Designing a nanobody against a STAS-like domain-containing protein from Burkholderiales

Target sequence, possibly one domain of the protein: MKVINVAKDFTRFPSGRKKDRGSTSGEAFSEQFILPALKNNEHITIELDGTIGYGSSFLEEAFGGAIRKTGATVREFYSLVKLVSADSILLKEIDRYVREAAQRIVTA

Starting nanobody: QLQLQESGPGLVKPSETLSLTCTVSGGPVLNKDYTWSWIRQPPGKGLEWIGHILYDGSAYYNPSLKNRVTISVDTSKNQFSLKLSSVTAADTAVYYCARVDIETRRIVSRGQGTLVTVSS

Here is the predicted structure of the unmutated complex.
């Protein structure tokens, strides 16, 4: 079981959506910590407290983006990824992004 | 104008391996904005995602098919392929390769589709 503390292992100042605009973005976090776990079926715990807070674009790209890129279902995601925070509103926001991103491929 | 075309046998015997290739023209396979996907539509059913290749070349699969599916890419030929092992009649479907926008999850380019029948 690998534990990732966002504030300690990544940044206290998470910011932005895409990694081409900054190394502390949601995309950068996802590619460094979440995608490898989903690819390799590894269990991880993400401790979210200790940062200055999270913007919605960071969260949506880090968690929703991981779903879109891997095709993981909500069930698969939570079977591998445990989220830890004292902020229940933050956890509900992340859950919304995960569930919205897990929608089926839209056909033309 | 990017185009995708499926190729491979249309008839496969039970217990054998279904093998298809998607040839991409008009642009490179592996692009940051898209996944390169295999999807199928069994007769009278909706679309089922089989799996895809992400922009780093990594493959991801539908968990209901995971132990039977391999998707690979050959960048020198601008192709990606599907192998589905141990087929049964339930695998009879029209198979499509597709380019799918990661953000919107919309199919933005698709092959014509190829019917693969599993029959003894």

The target site combines helical residues, including Glu31, Lys39, Arg68 and Lys69, with loop residues such as Lys18, Gly71 and the C-terminal tail, Arg104 to Ala108. The nanobody meets it mainly through CDR2 and CDR3, two of its three binding loops. Numbering is sequential along each chain and follows no antibody scheme. All structures and outcomes here are computed predictions, not laboratory measurements.

Every mutation is in the binder. Each variant makes several at once in the best design so far, so its outcome belongs to the whole set.

1. What happens with Ser58Glu in CDR2 and Arg105Phe, Arg106Leu and Ile107Glu in CDR3? Prediction: The variant is far inferior to the start by the score. It cannot be placed reliably on the target, so its contacts are unknown. Originally, binder Arg105 and Ile107 form backbone hydrogen bonds with target Val106, and Ile107 lies against target Ile105 and Thr107. A charged glutamate may suit that largely nonpolar contact poorly.

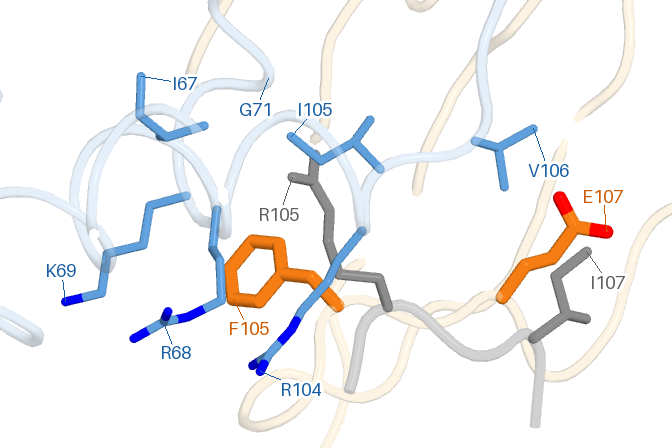
Arg105Phe and Ile107Glu near target Arg68, Ile105 and Val106, with old side chains gray, new ones orange and target residues blue. In every panel, a dashed line is a polar contact in that particular model; a bond that most other predictions lack is treated as absent in the text.

2. How does the design fare with Thr35Val, Leu54Lys, Tyr60Pro and Arg105Thr, spread over all three loops? Prediction: They are expected to be severely damaging, and no dependable complex emerges. Binder Leu54 rests on target Lys69, where another lysine could be repelled. Proline also removes the Tyr60 ring that covers target Lys39 and Thr70.

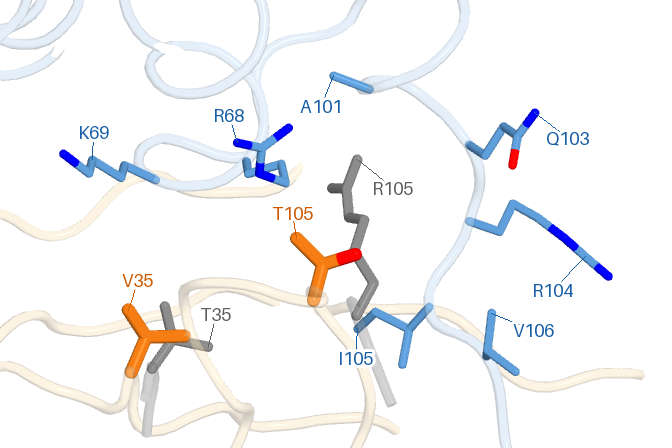
Arg105Thr and Thr35Val, overlaid on the earlier pose, near target Arg68, Lys69 and Val106.

3. What follows from Thr35Ser in CDR1, Ser58Thr in CDR2, and Ile102Leu and Thr104Ile in CDR3? Prediction: By the score, the result is far inferior, and its placement is uncertain. In the start, binder Ser58 hydrogen-bonds to target Lys39 and Ile102 leans on target Arg68. Their replacements keep similar chemistry, so these contacts do not explain so large a loss.

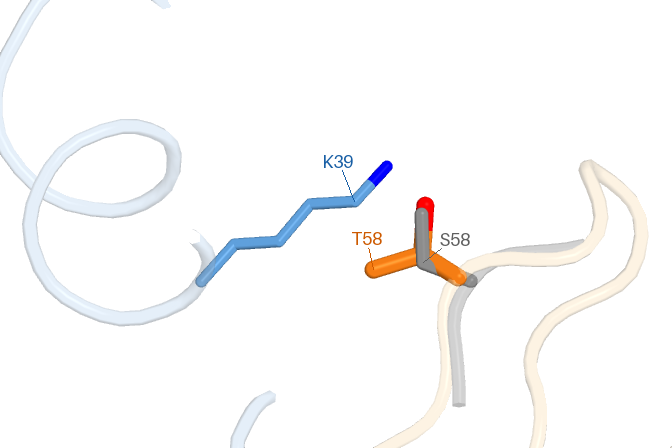
Ser58Thr beside target Lys39, overlaid on the earlier pose.

4. What do Lys32Arg in CDR1 and Tyr55Leu, Ser58Asp and Tyr60Lys in CDR2 do? Prediction: The set is predicted to be highly damaging and leaves the binding geometry unresolved. Binder Tyr55 hydrogen-bonds to target Glu31 and Lys69, which a leucine side chain cannot do. Tyr60Lys may also bring positive charge too near target Lys39.

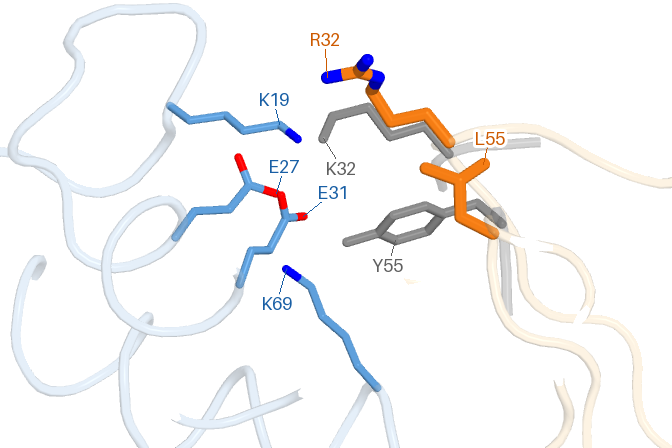
Tyr55Leu and Lys32Arg on the earlier pose, with target Lys19, Glu27, Glu31 and Lys69.

5. What if Leu54Tyr in CDR2 accompanies Ile102Leu, Glu103Val and Arg105Lys in CDR3? Prediction: This variant is far inferior by the score, so the start remains the best design so far. Binder Glu103 forms salt bridges with target Lys18 and Arg68. Uncharged valine cannot keep them, a plausible cost, although the new complex is too uncertain to inspect.

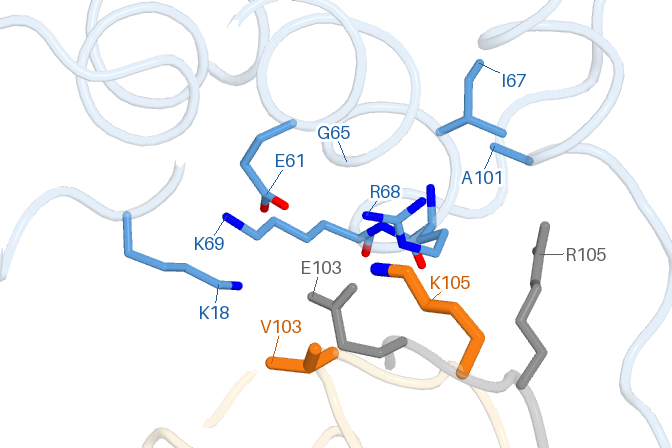
Arg105Lys and Glu103Val on the earlier pose, with target Lys18, Glu61 and Arg68.

6. How do Lys32Glu and Trp36Glu in CDR1, Ser58Asn in CDR2 and Arg106Lys in CDR3 compare with the start? Prediction: The variant is superior by the score, and all four mutations carry forward. Binder position 32 loses a salt bridge to target Glu27 but escapes the like charge of target Lys19. Position 36 has no steady target contact before or after. Binder Asn58 stays against target Lys39 without serine's hydrogen bond, while Lys106 gives up target Val106 and only grazes Thr107. CDR3 appears to slide along the tail: its Arg105 now meets target Arg104 and switches backbone partner from Val106 to Thr107, and its Ile107 moves from target Ile105 to Val106. These exchanges offer no single explanation for the gain.

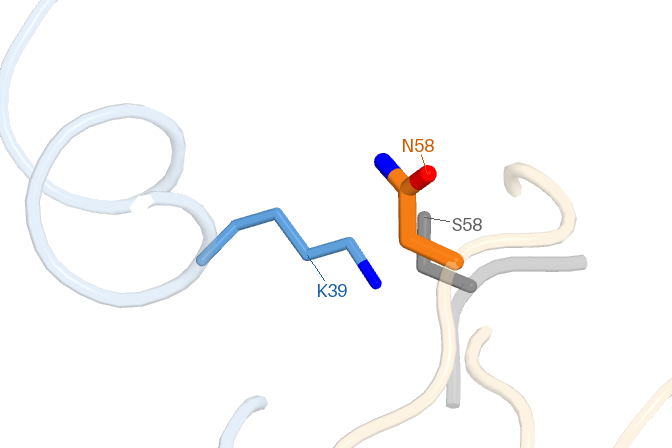
Ser58Asn beside target Lys39.

7. What comes of Tyr55Phe in CDR2 with Val100Ile, Glu103Leu and Arg105Lys in CDR3? Prediction: Compared with variant 6, they are predicted to be severely damaging, and no trustworthy pose results. Phenylalanine lacks the hydroxyl for bonding to target Glu31 and Lys69, and leucine lacks the charge to pair with target Lys18 and Arg68. Losing polar contacts in both loops probably contributes.

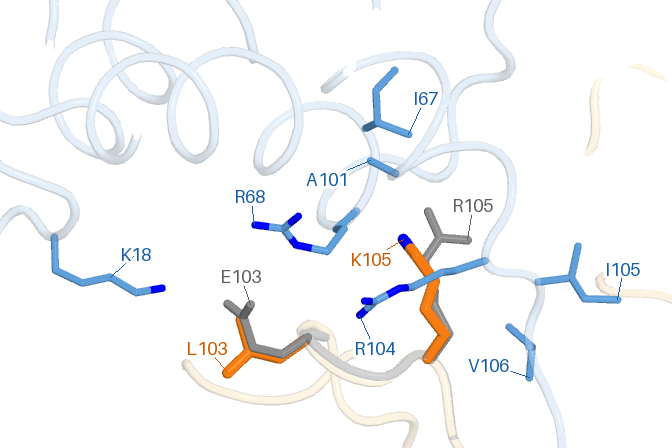
Glu103Leu and Arg105Lys on the earlier pose, near target Lys18, Arg68 and Arg104.

8. What is the effect of Leu30Ile in CDR1, Asn58Asp in CDR2, and Lys106Arg and Val108Ala in CDR3? Prediction: The combination is far inferior by the score. Yet binder Asp58 adds a salt bridge to target Lys39, and Arg106 meets target Val106 and hydrogen-bonds to the Ala108 backbone. Binder positions 30 and 108 still have no steady target contact. Elsewhere, binder His52, Arg105 and Ile107 lose their packing against target Thr70, Arg104 and Val106, respectively, as some starting contacts return. That rearrangement may outweigh the new bonds.

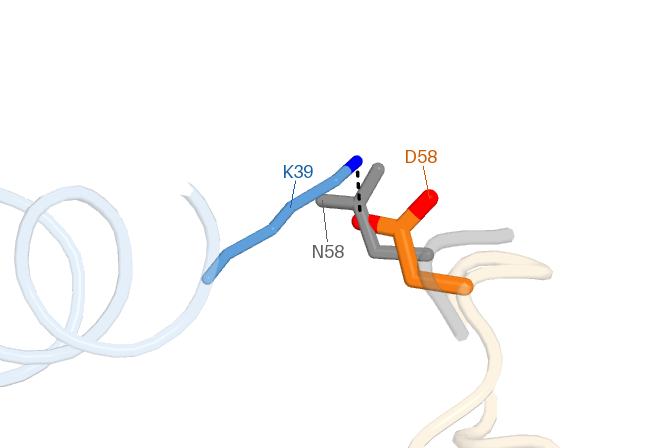
Asn58Asp beside target Lys39.

9. How does the binder respond to Leu54Ile and Tyr55Arg in CDR2 with Ile102Arg and Thr104Lys in CDR3? Prediction: The changes are expected to be very damaging, and the new contacts cannot be assigned. Binder Tyr55 and Ile102 lie against target Lys69 and Arg68, respectively, while Thr104 brushes target Arg104. Each added positive charge could therefore face another.

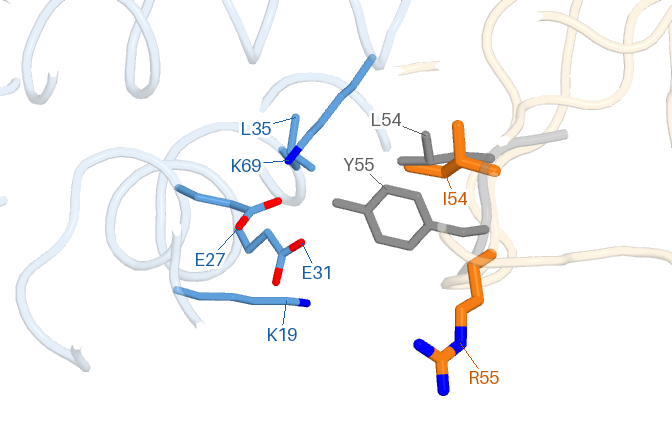
Tyr55Arg and Leu54Ile on the earlier pose, near target Glu31, Leu35 and Lys69.

10. What about Glu32Ser in CDR1 with Asp101Arg, Arg105Trp and Lys106Arg in CDR3? Prediction: They are predicted to be strongly advantageous, and this variant becomes the best design so far. Like the arginine before it, binder Trp105 touches target Arg104 and pairs backbones with Thr107. It also spreads over target Gly71, Ile105 and Val106, and hydrogen-bonds to the backbone of target Arg68 in place of Arg104. Its broad indole ring plausibly fills the space between helix and tail. Binder positions 32 and 101 make no lasting target contact, and 106 still only skims target Thr107. Tryptophan is thus the likeliest contributor, though it is not tested alone.

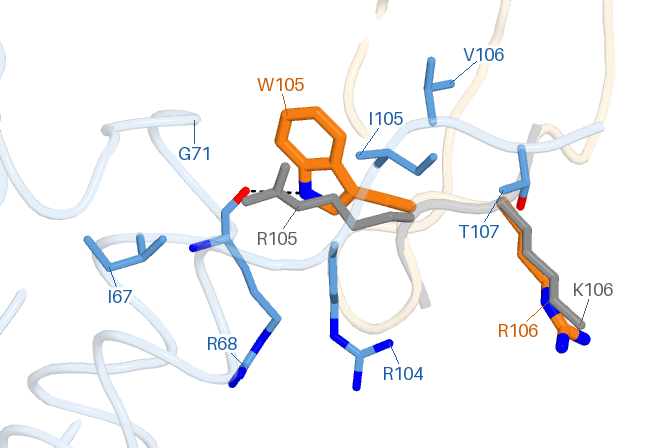
Arg105Trp and Lys106Arg among target Arg68, Gly71 and Arg104 to Thr107.

11. What results from Leu54Tyr, Tyr55Asp and Asn58Asp in CDR2 plus Glu103Ala in CDR3? Prediction: Against variant 10, this design is far inferior by the score, with no reliable placement. Alanine cannot form the salt bridges to target Lys18 and Arg68. Binder Asp55 lacks the ring that rests on target Glu31 and Lys69, and Glu31 may repel it.

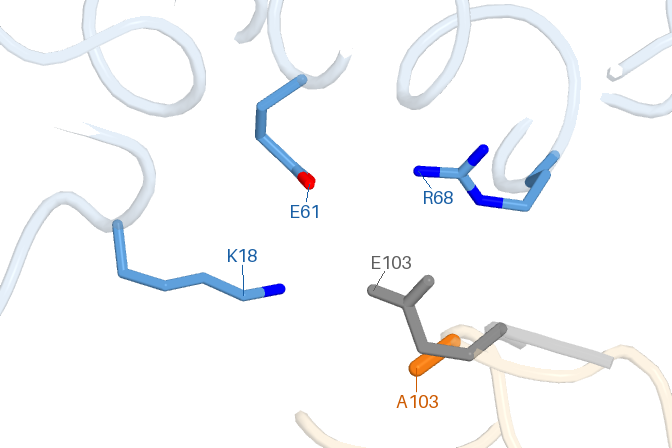
Glu103Ala on the earlier pose, with target Lys18, Glu61 and Arg68.

12. Where do Leu54Gln and Tyr60Asn in CDR2 and Trp105Ser and Arg106Gln in CDR3 lead? Prediction: Together they are expected to be severely damaging, and the complex is poorly defined. Polar side chains replace the leucine on target Lys69, the tyrosine on Lys39 and Thr70, and the tryptophan on Gly71 and the tail. Lost nonpolar surface is a likely cause.

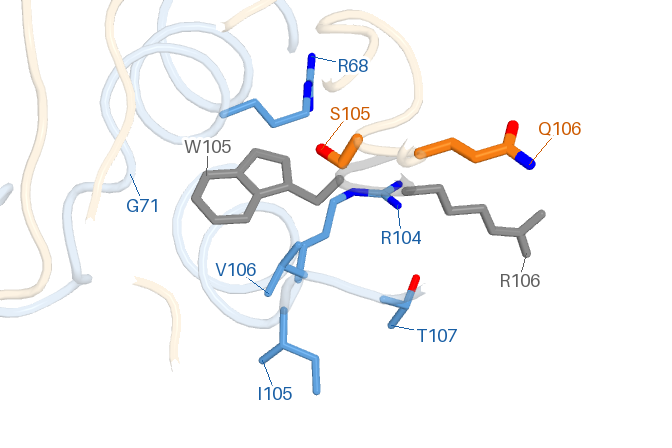
Trp105Ser and Arg106Gln on the earlier pose, near target Gly71 and Arg104 to Thr107.

13. How do Ser32Glu and Thr35Gln in CDR1, Asn58Thr in CDR2 and Trp105Arg in CDR3 perform? Prediction: By the score they are far inferior, and the pose is uncertain. Arginine probably gives up tryptophan's wider contact with the target tail. However, variant 6 has a defined pose with both Glu32 and Arg105, so the other mutations or their context may matter too.

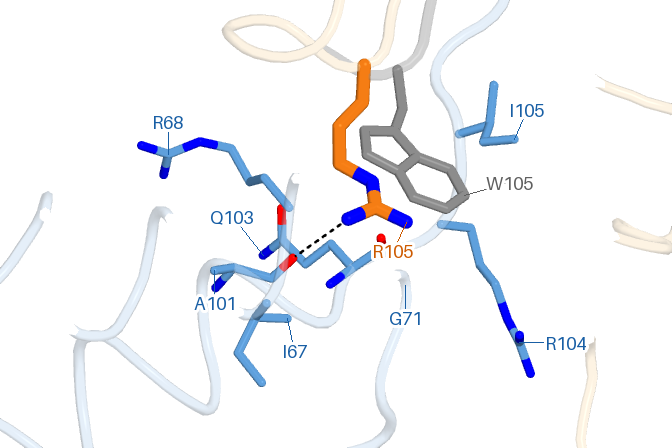
Trp105Arg near target Arg68, Gly71, Arg104 and Ile105.

14. What changes with Asn58Asp in CDR2 and Arg101Glu, Glu103Asp and Trp105Arg in CDR3? Prediction: The set is predicted to be highly damaging. Binder Asp103, shorter than glutamate, keeps the salt bridge to target Lys18 but loses the one to Arg68. Binder Arg105 hydrogen-bonds to the target backbone at Ile67, Ala101 and Arg104, yet no longer covers Gly71, Ile105 or Val106. Binder Asp58 gains a salt bridge to target Lys39, and position 101 still has no steady partner. The new polar bonds apparently cannot offset the losses.

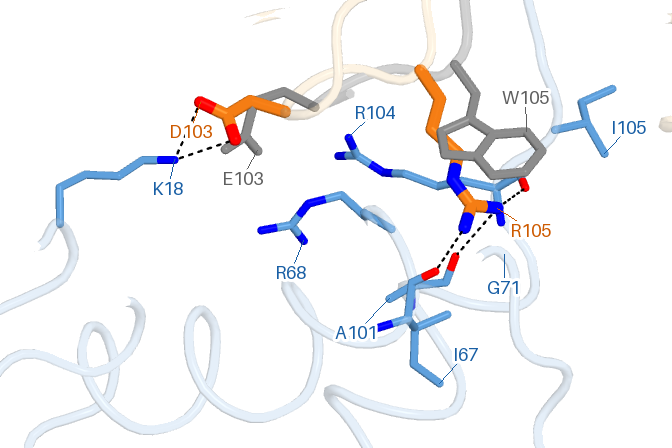
Trp105Arg and Glu103Asp with target Lys18, Arg68, Gly71 and Arg104.

15. What if CDR2 takes Asn58Trp and Tyr60Glu while CDR3 takes Glu103Tyr and Arg106Glu? Prediction: The result is far inferior by the score and lacks a dependable pose. Binder Asn58 and Tyr60 both rest on target Lys39, so adding bulk at one and removing the ring at the other may upset that fit. Binder Tyr103 also lacks the charge that pairs with target Lys18 and Arg68.

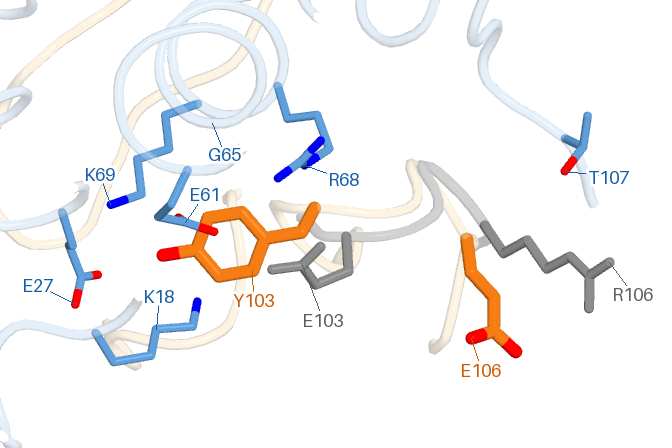
Glu103Tyr and Arg106Glu on the earlier pose, near target Lys18, Arg68 and Thr107.

16. What is the outcome of Tyr60Pro in CDR2 with Glu103Arg, Arg106Tyr and Ile107Gly in CDR3? Prediction: These mutations are expected to be very damaging, leaving the interface undetermined. Binder Arg103 would bring positive charge toward target Lys18 and Arg68. Glycine removes the side chain lying along target Val106 to Ala108 and may loosen the backbone pairing there.

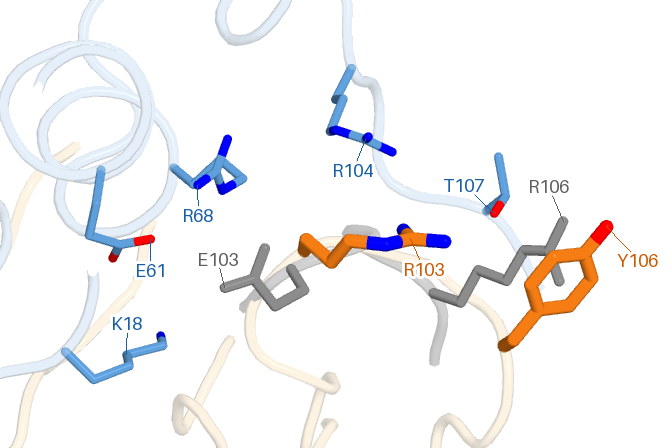
Glu103Arg and Arg106Tyr on the earlier pose, with target Lys18, Arg68 and Thr107.

17. What does Leu54Asp in CDR2 do alongside Glu103Asp, Trp105Arg and Arg106Lys in CDR3? Prediction: The variant is far inferior by the score and cannot be positioned with confidence. It shares Glu103Asp and Trp105Arg with variant 14 and may suffer the same losses. Binder Asp54 could attract target Lys69, but offers less surface than leucine for that lysine's hydrocarbon chain.

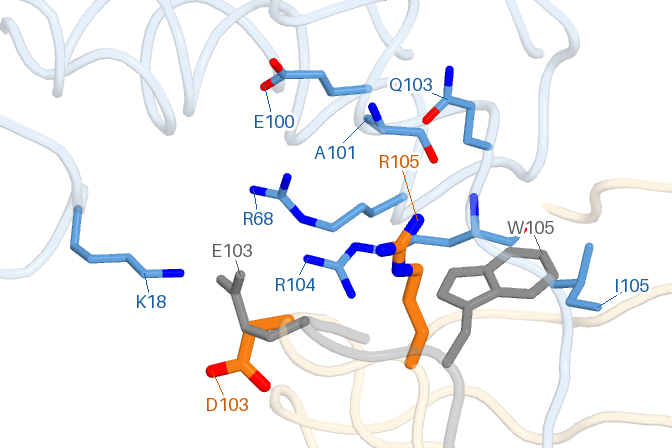
Trp105Arg and Glu103Asp on the earlier pose, near target Lys18, Arg68 and Ile105.

The best design overall is variant 10, far superior to the start by the score. It carries Lys32Ser, Trp36Glu, Ser58Asn, Asp101Arg and Arg105Trp, and its interface is predicted with confidence.

Final nanobody: QLQLQESGPGLVKPSETLSLTCTVSGGPVLNSDYTESWIRQPPGKGLEWIGHILYDGNAYYNPSLKNRVTISVDTSKNQFSLKLSSVTAADTAVYYCARVRIETWRIVSRGQGTLVTVSS

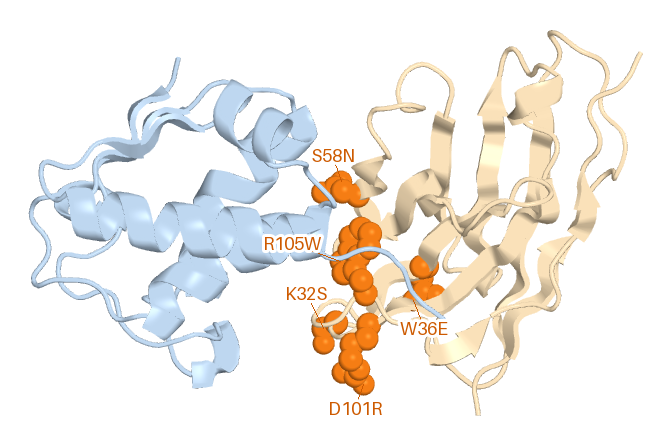
The final complex, with the target pale blue, the binder pale orange and side chains that differ from the start as orange spheres.

In CDR3, the predictions favor tryptophan at 105, between target Gly71 and the tail, and isoleucine at 107, with both backbones bonded to target Thr107. They favor glutamate at 103, negatively charged and long enough to reach both target Lys18 and Arg68. Next to it, nonpolar Ile102 rests on target Arg68 and Lys69.

In CDR2, the favored side chains meet the target's lysines through packing and hydrogen bonds. Binder Leu54 and Tyr55 lie on target Lys69, Tyr55 hydrogen-bonds to that lysine and to target Glu31, and binder His52 bonds to the lysine's backbone. Small, polar Asn58 and aromatic Tyr60 lie against target Lys39.

Because the mutations come in groups, each preference is an inference. With that limit, the predictions argue against removing the rings at binder positions 55, 60 and 105, against shortening or neutralizing Glu103, and against adding positive charge opposite the target's lysines and arginines. They also caution against judging a design by one new salt bridge, since every variant with Asp58 fares much worse, even when it pairs with target Lys39.